# Designing an antibody against a YCII-related domain protein

The target is a YCII-related domain protein from unclassified Syntrophaceae.

Target sequence: MVIITSRYTKPLEVIDSLLAEHRAFLAEHYRQSKFIVSGPQNPRVGGAILATVGIDEAREIMKKDPFTVHGAAEYSFIEFTPGSHDPRFACFLK

Starting antibody Fv, numbered sequentially along each chain: VH: EVQLLESGGGLEQPGGSLRLSCVVSGFTVSSKEMNWVRQAPGKGLEWVAIIGDNGDRKYHADSVKGRFTISRDDSKNTLFLQMNNLRAEDTAVYYCTTRPDLSSSTGEDFWGQGTLVTVSS VL: DIVMTQSPLSLPVSPGEPASISCRSTQSLLQLELNLVDWYLQKPGQSPQLLIYLVSKRASGVPDRFSGSGSGTYFTLKISRVEAEDFGVYYCVQALSQEPTFGQGTKLEIK

The predicted pose of the binder on its target:
Amino acid sequence: MVIITSRYTKPLEVIDSLLAEHRAFLAEHYRQSKFIVSGPQNPRVGGAILATVGIDEAREIMKKDPFTVHGAAEYSFIEFTPGSHDPRFACFLK
Amino acid sequence: EVQLLESGGGLEQPGGSLRLSCVVSGFTVSSKEMNWVRQAPGKGLEWVAIIGDNGDRKYHADSVKGRFTISRDDSKNTLFLQMNNLRAEDTAVYYCTTRPDLSSSTGEDFWGQGTLVTVSS
Amino acid sequence: DIVMTQSPLSLPVSPGEPASISCRSTQSLLQLELNLVDWYLQKPGQSPQLLIYLVSKRASGVPDRFSGSGSGTYFTLKISRVEAEDFGVYYCVQALSQEPTFGQGTKLEIK
């Protein structure tokens, strides 16, 4: 399982101009069951994604993100093995 | 040119087995999500199974879960549906298909011509 | 499961007339400001072909007489002037979940 975090490297106006494409990218990976949840950070300096895939696959996926394609964000990846979870979370674990 | 060519349909008895094949050309079978969709005679479309591009993510409709298994052979660029414990309600034309990518700027999908499976005593 | 209900199930139309087909879902298909509904046409003796994706986007090669609209739980496919090649069965399908579900189909037929 991978925690993906981003830092925006361009102004929020540029980020906002890419949101529609970014949301289509996110929607595709939700329906493939590769992403669990995502959202902007507080304060809004980047975003976060929780992914079900391994770190190598997560890196390949994020190359296709419109923010990456337009040079508007840089990503960091933390791979971890789920050790415990709320029972309602079991459907996301393999 | 893209082609999806299904085969392996035919007449079978209830409780029997069939293996459907879909030979893919024009793209690599591991580059897309691949699906089986069926259509009973005179009826609508029903999704049966999907395999993810990495091959680890396989999902089956509740109506076939435990009886049908989607798989692929990357060396032959071929998608499969193993159909066990067949029932009369499995009688349908089975289509091999792709799923349109939501992030794509072009709405492309590919469908085979279908292969007929008939289950009757 | 998300149930997709089409109306009408049969639509007799003369060539040159407009046609309208509706599709209703049991839950909202809105995710991230996208409505995740596709439309397919199956002509007699052929495999289904994609017409519209993401509610309103025309697939490659689809003429502009086809249009889609809707949001949330209610969606519409419109044909501004039906042509001879448009007859067949139309399906809506939800694209939100891993398990797609199709409407029952609407048969567009010569009046």

All structures and binding outcomes here are computed predictions, not measurements.

## Step 1: light Leu32 to Pro and light Leu96 to Phe

In CDR-L1, light Leu32 lies against the target's helical residues Arg23, Leu26, Ala27 and Tyr30, while light Leu96 in CDR-L3 only grazes target Arg31. The double replacement is inferior by the score, so the starting design remains the reference. No reliable bound arrangement emerges. Proline may distort its loop or phenylalanine may crowd its neighbours, but the effects cannot be separated.

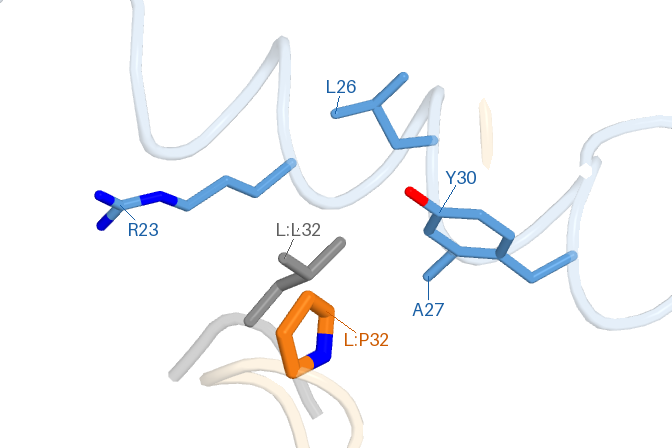
Light Leu32 to Pro beside target Arg23, Leu26, Ala27 and Tyr30, with the old side chain gray, the new one orange and target residues blue. These views use one predicted model apiece and draw its polar contacts as dashes; the discussion ignores those that don't recur across predictions.

## Step 2: light Ala95 to Thr and light Gln98 to Arg

Both CDR-L3 residues make only slight contact, Ala95 with target Arg31 and Gln98 with target Arg31, Gln32 and Ser33. Together the replacements are predicted to improve binding, and this becomes the reference. Thr95 hydrogen-bonds to target Arg31 and Arg98 to target Ser33. Either bond could help, and this step alone cannot assign the credit.

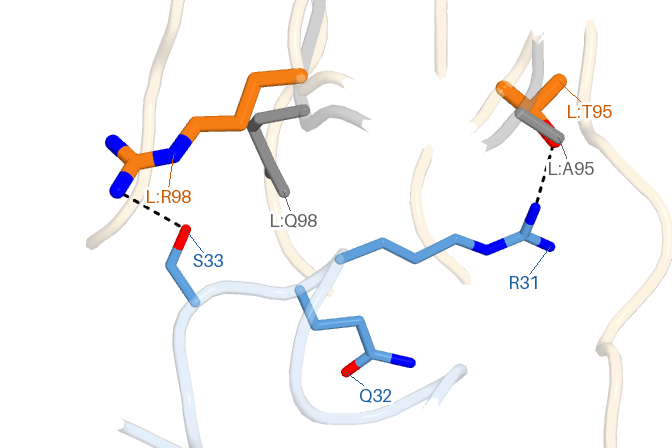
Light Ala95 to Thr and Gln98 to Arg, with target Arg31, Gln32 and Ser33.

## Step 3: heavy Asp109 to Asn

Heavy Asp109 in CDR-H3 has no lasting contact with the target. Removing its charge is predicted to impair binding, and the aspartate stays. Asn109 makes no steady contact either, although heavy Tyr59 gains a hydrogen bond to target Ser33. The contacts do not explain the loss; perhaps the aspartate helps shape the loop.

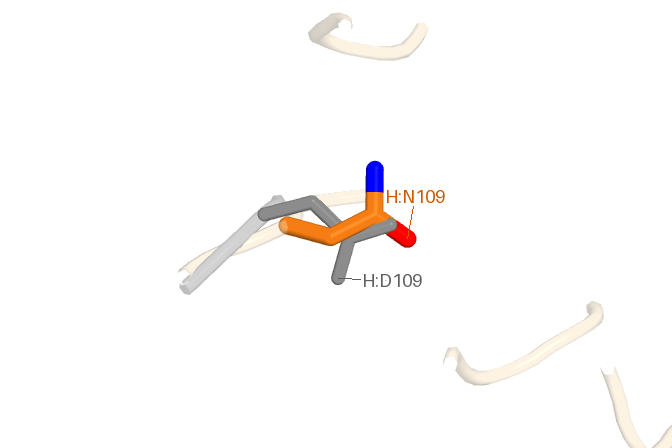
Heavy Asp109 to Asn, with no target residue close enough to draw.

## Step 4: light Leu32 to Asn

This replacement puts a polar amide where leucine covers target Arg23, Leu26, Ala27 and Tyr30. By the score the design is about level with the reference, which is kept. Asn32 contacts only target Arg23 but hydrogen-bonds to it, and heavy Tyr59 again bonds to target Ser33. The new polar contacts may offset the lost packing.

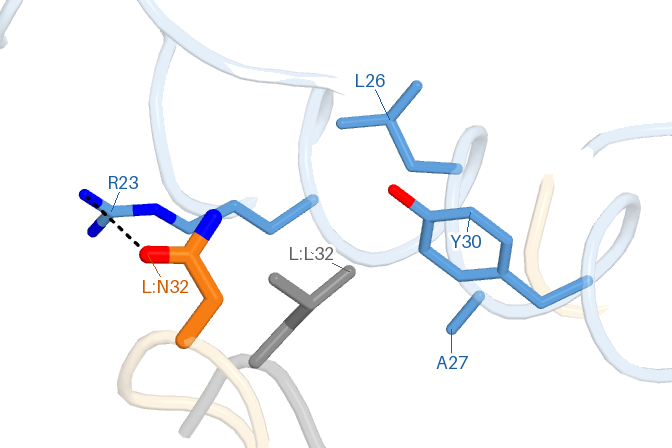
Light Leu32 to Asn, with target Arg23, Leu26, Ala27 and Tyr30.

## Step 5: heavy Asp101 to Ser

Heavy Asp101 in CDR-H3 rests against target Glu28, bringing negative charges together. Serine leaves predicted binding essentially unchanged and is not adopted. It only brushes target Glu28 and Arg31, so any relief from repulsion may be cancelled by the loss of contact.

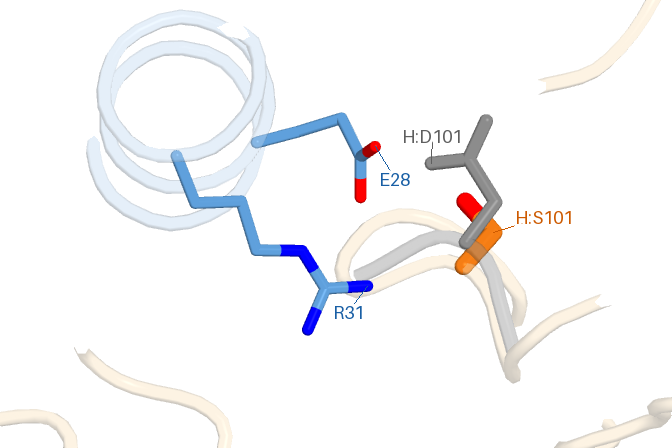
Heavy Asp101 to Ser, with target Glu28 and Arg31.

## Step 6: light Thr95 to Ala

Light Thr95, hydrogen-bonded to target Arg31, returns to the original alanine. The result is superior by the score and becomes the reference. Ala95 bonds to target Arg31 through its backbone, so the hydroxyl appears unnecessary, though light Gln31 loses its packing against target Tyr30. Light Arg98 is now the only difference from the start, which credits it with the gain in step 2.

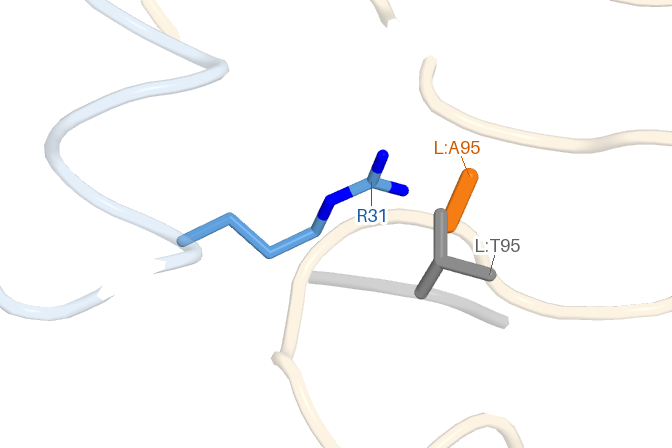
Light Thr95 to Ala, with target Arg31.

## Step 7: light Leu32 to Ile

Here the leucine spanning target Arg23, Leu26, Ala27 and Tyr30 gives way to its isomer. The replacement is predicted to impair binding and is dropped. Ile32 keeps the other contacts but misses target Ala27, while light Leu34 picks up target Arg23. Branching next to the backbone probably suits this site less well.

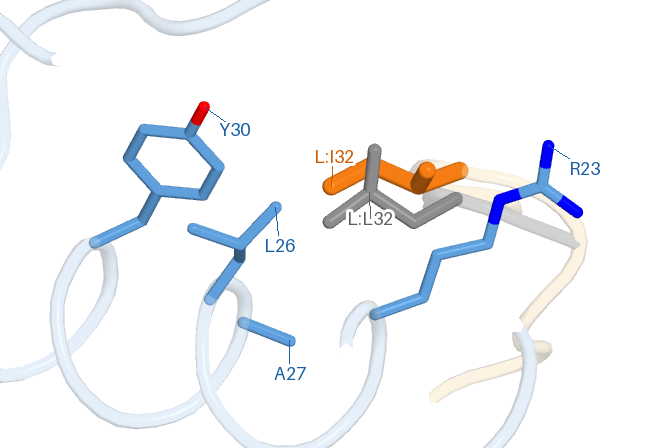
Light Leu32 to Ile, with target Arg23, Leu26, Ala27 and Tyr30.

## Step 8: heavy Leu102 to Tyr

Heavy Leu102 in CDR-H3 nestles against target Ala27, Glu28 and Arg31, and its backbone hydrogen-bonds to that glutamate. With tyrosine the design is far inferior by the score, so leucine stays.

Tyr102 keeps only the backbone bond. Heavy Pro100 loses its backbone bond to target Arg31, and heavy Glu33 leaves target Glu28 and Gln32 for a salt bridge with that arginine. Light Leu34 and Arg98 gain contacts with target Arg23 and Ser33, respectively. The ring seems to fit poorly where leucine sat, rearranging the interface.

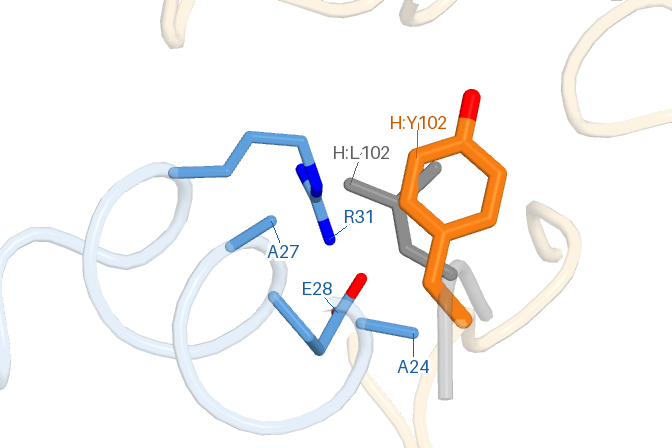
Heavy Leu102 to Tyr, with target Ala24, Ala27, Glu28 and Arg31.

## Step 9: heavy Arg57 to Tyr

From CDR-H2, heavy Arg57 hydrogen-bonds to loop residues of the target, Thr52 and the backbone of Ser33. Tyrosine is predicted to impair binding severely, and the reference stands. The complex cannot be modelled with confidence. A rigid phenol probably cannot match the reach and multiple hydrogen-bond donors of arginine.

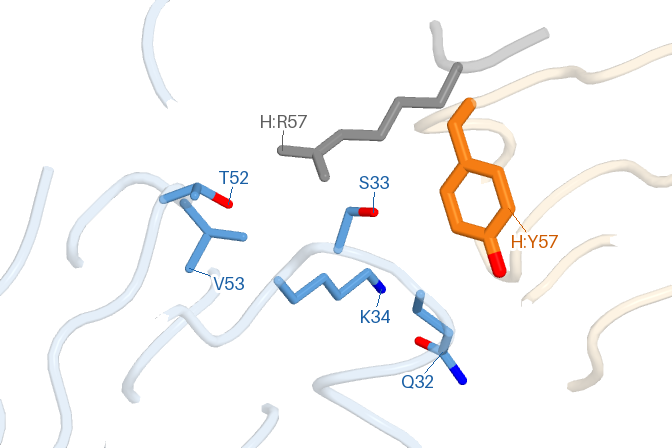
Heavy Arg57 to Tyr, with target Gln32, Ser33, Lys34, Thr52 and Val53.

## Step 10: heavy Asn54 to Asp and heavy Leu102 to Phe

Heavy Asn54 in CDR-H2 just reaches target Glu57, and heavy Leu102 sits against target Ala27, Glu28 and Arg31. This pair is inferior by the score and is not kept.

Asp54 has no steady contact. Phe102 retains the backbone bond and touches target Ala24, Ala27 and Glu28, but no longer Arg31. Heavy Glu33 again switches to target Arg31, and heavy Arg57 loses its bond to target Ser33 and sits near the like-charged target Lys34. Either the ring or an added acid near target Glu57 could be responsible.

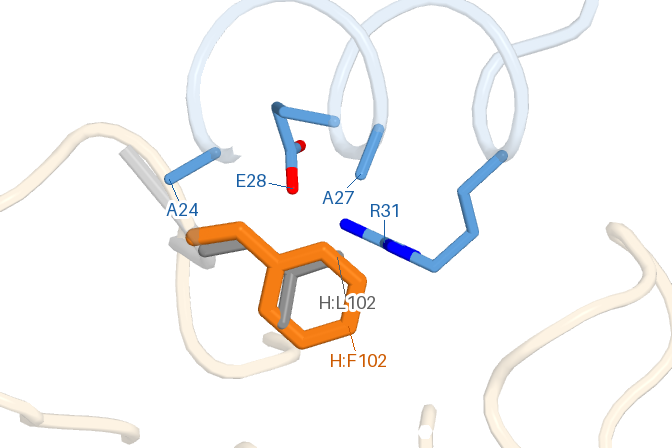
Heavy Leu102 to Phe, with target Ala24, Ala27, Glu28 and Arg31.

## Step 11: heavy Arg99 to Gln

Heavy Arg99 in CDR-H3 lies against target Arg31 despite their shared positive charge. The neutral replacement is predicted to impair binding greatly and is discarded. With no dependable model of the complex, the cause is uncertain. Arginines can stack against each other, and this one may also support its own loop.

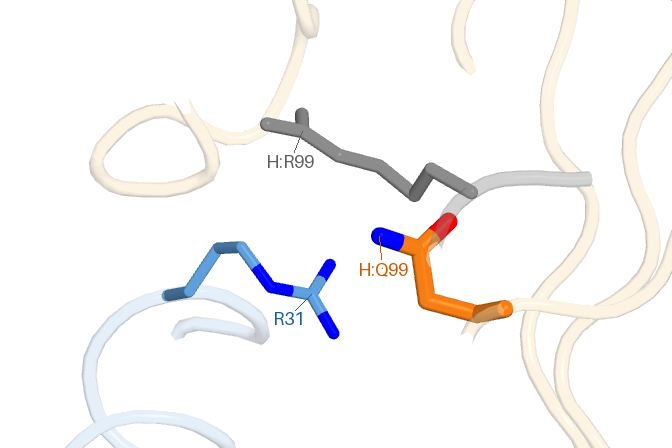
Heavy Arg99 to Gln, with target Arg31.

## Step 12: light Gln31 to Leu

Light Gln31 in CDR-L1 only skims target Ala27 and Tyr30. The leucine variant comes out inferior by the score, leaving the reference as it is. Leu31 presses against target Ala27 but does not engage Tyr30. That limited packing may not repay the loss of a polar side chain.

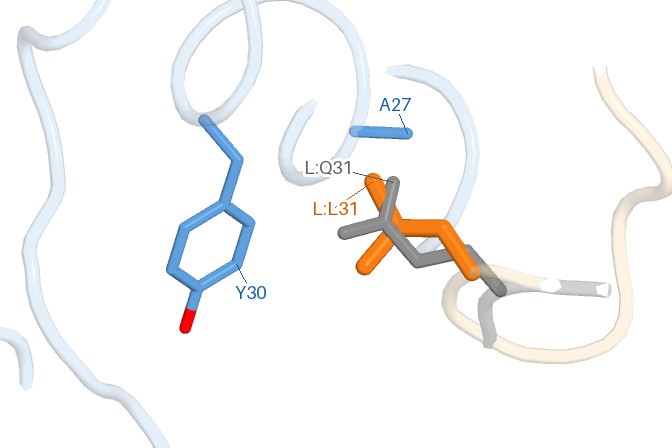
Light Gln31 to Leu, with target Ala27 and Tyr30.

## Step 13: light Ser97 to Arg

Light Ser97 in CDR-L3 makes marginal contact with target Arg31. Arginine here is predicted to improve binding and joins the reference. Its contact with target Arg31 is just as faint, so direct interactions do not explain the gain. Heavy Glu33 is no longer close to the like-charged target Glu28, which might contribute.

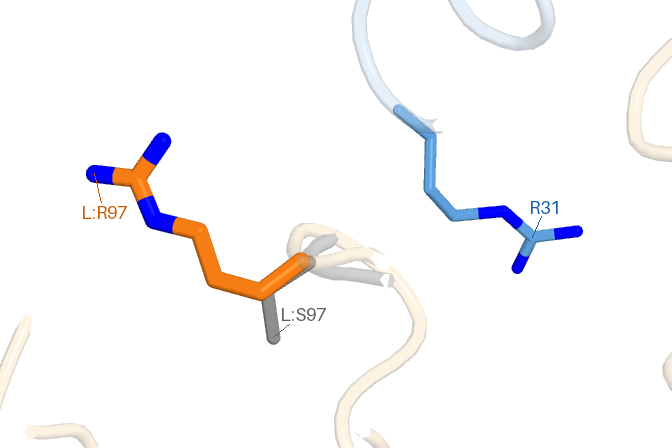
Light Ser97 to Arg, with target Arg31.

## Step 14: heavy Leu102 to Lys and light Arg98 to Lys

Heavy Leu102 covers target Ala27, Glu28 and Arg31, while light Arg98 now leans on target Arg31 and Gln32 and hydrogen-bonds to the latter's backbone. By the score the double replacement is far inferior, and neither lysine is kept.

Lys102 gains a salt bridge with target Glu28 but brings positive charge near target Arg31. Lys98 loses the hydrogen bond and only grazes the target. Heavy Arg99 and Pro100 lose their hold on target Arg31, which pairs with heavy Glu33 instead. Disruption around that arginine probably outweighs the new salt bridges, though neither replacement can be blamed alone.

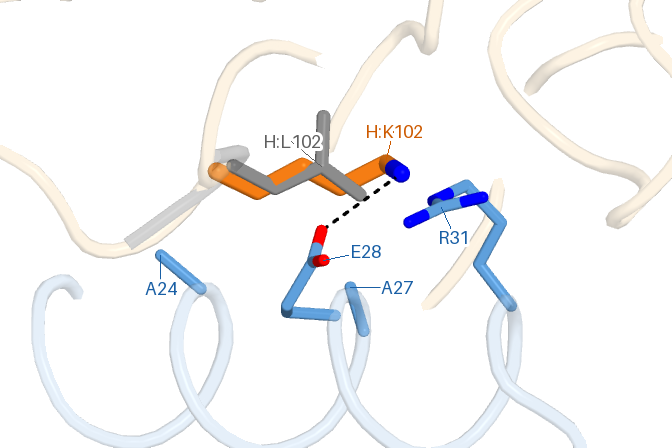
Heavy Leu102 to Lys, with target Ala24, Ala27, Glu28 and Arg31.

## Step 15: light Gln31 to Phe

Light Gln31 still makes only glancing contact with target Ala27 and Tyr30. The phenylalanine design is superior by the score and becomes the reference. Phe31 lies against both residues, suggesting that a broad ring reaches the tyrosine where leucine could not. The gain comes even though heavy Glu33 is again near target Glu28.

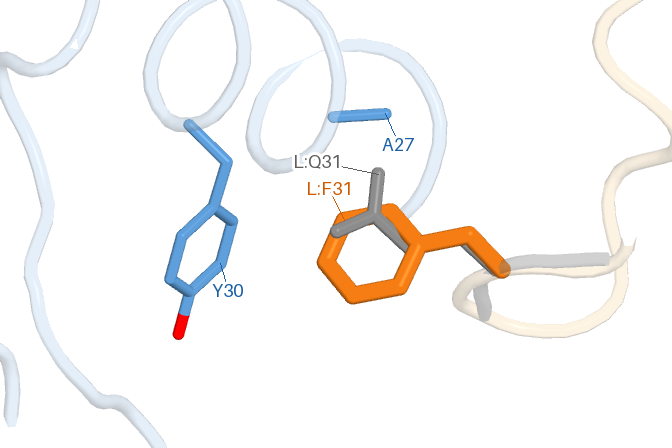
Light Gln31 to Phe, with target Ala27 and Tyr30.

## Step 16: light Leu32 to Val

This replacement shortens the side chain that bridges target Arg23, Leu26, Ala27 and Tyr30. It is predicted to impair binding, so leucine remains. Val32 touches only target Arg23. Like isoleucine, it branches early and loses packing, and it lacks the hydrogen bond that may have compensated with asparagine.

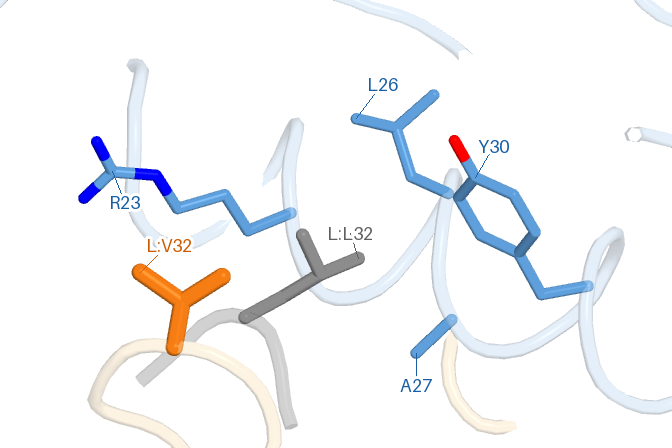
Light Leu32 to Val, with target Arg23, Leu26, Ala27 and Tyr30.

## The final design

The best design is the reference from step 15, which carries light Gln31 to Phe, Ser97 to Arg and Gln98 to Arg. It is far superior to the start by the score, and its interface is predicted with confidence.

Final sequence: VH: EVQLLESGGGLEQPGGSLRLSCVVSGFTVSSKEMNWVRQAPGKGLEWVAIIGDNGDRKYHADSVKGRFTISRDDSKNTLFLQMNNLRAEDTAVYYCTTRPDLSSSTGEDFWGQGTLVTVSS VL: DIVMTQSPLSLPVSPGEPASISCRSTQSLLFLELNLVDWYLQKPGQSPQLLIYLVSKRASGVPDRFSGSGSGTYFTLKISRVEAEDFGVYYCVQALRREPTFGQGTKLEIK

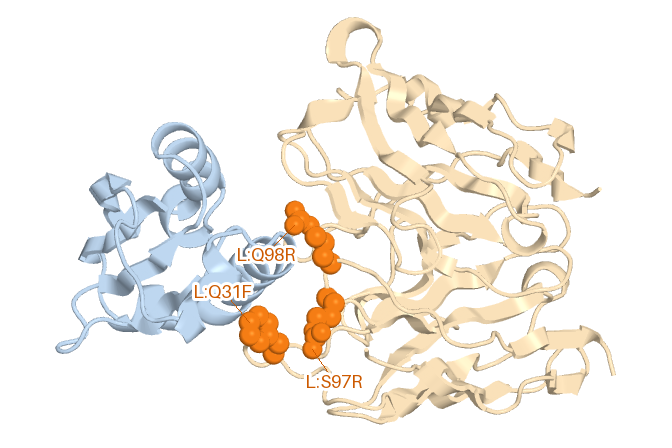
The whole final complex, with the target pale blue, the binder pale orange and side chains that differ from the start as orange spheres.

## What this target wants from a binder

Along the target helix from Arg23 to Gln32, the predictions favor nonpolar side chains of the right shape: phenylalanine at light 31, and leucine at light 32 and heavy 102. Asparagine is tolerated at light 32. The salt bridge from light Glu33 to target Arg23 also persists, although it is untested.

Where the helix gives way to loops, the predictions favor arginine, with light Arg98 bonding to the backbone of target Gln32 and heavy Arg57 to target Ser33 and Thr52. Around target Arg31 they favor keeping heavy Arg99 and the backbone bonds from heavy Pro100 and light Ala95. Light Arg97 and heavy Asp109 are preferred for reasons the contacts leave unclear.

The predictions disfavor isoleucine or valine at light 32, leucine at light 31, and tyrosine at heavy 57 or 102. Phenylalanine and lysine at heavy 102 are suspect, but are tested only in pairs. Charge matching alone is a poor guide: neutralizing heavy Asp101 or Arg99 brings no predicted gain, and every design that pairs heavy Glu33 with target Arg31 is inferior by the score.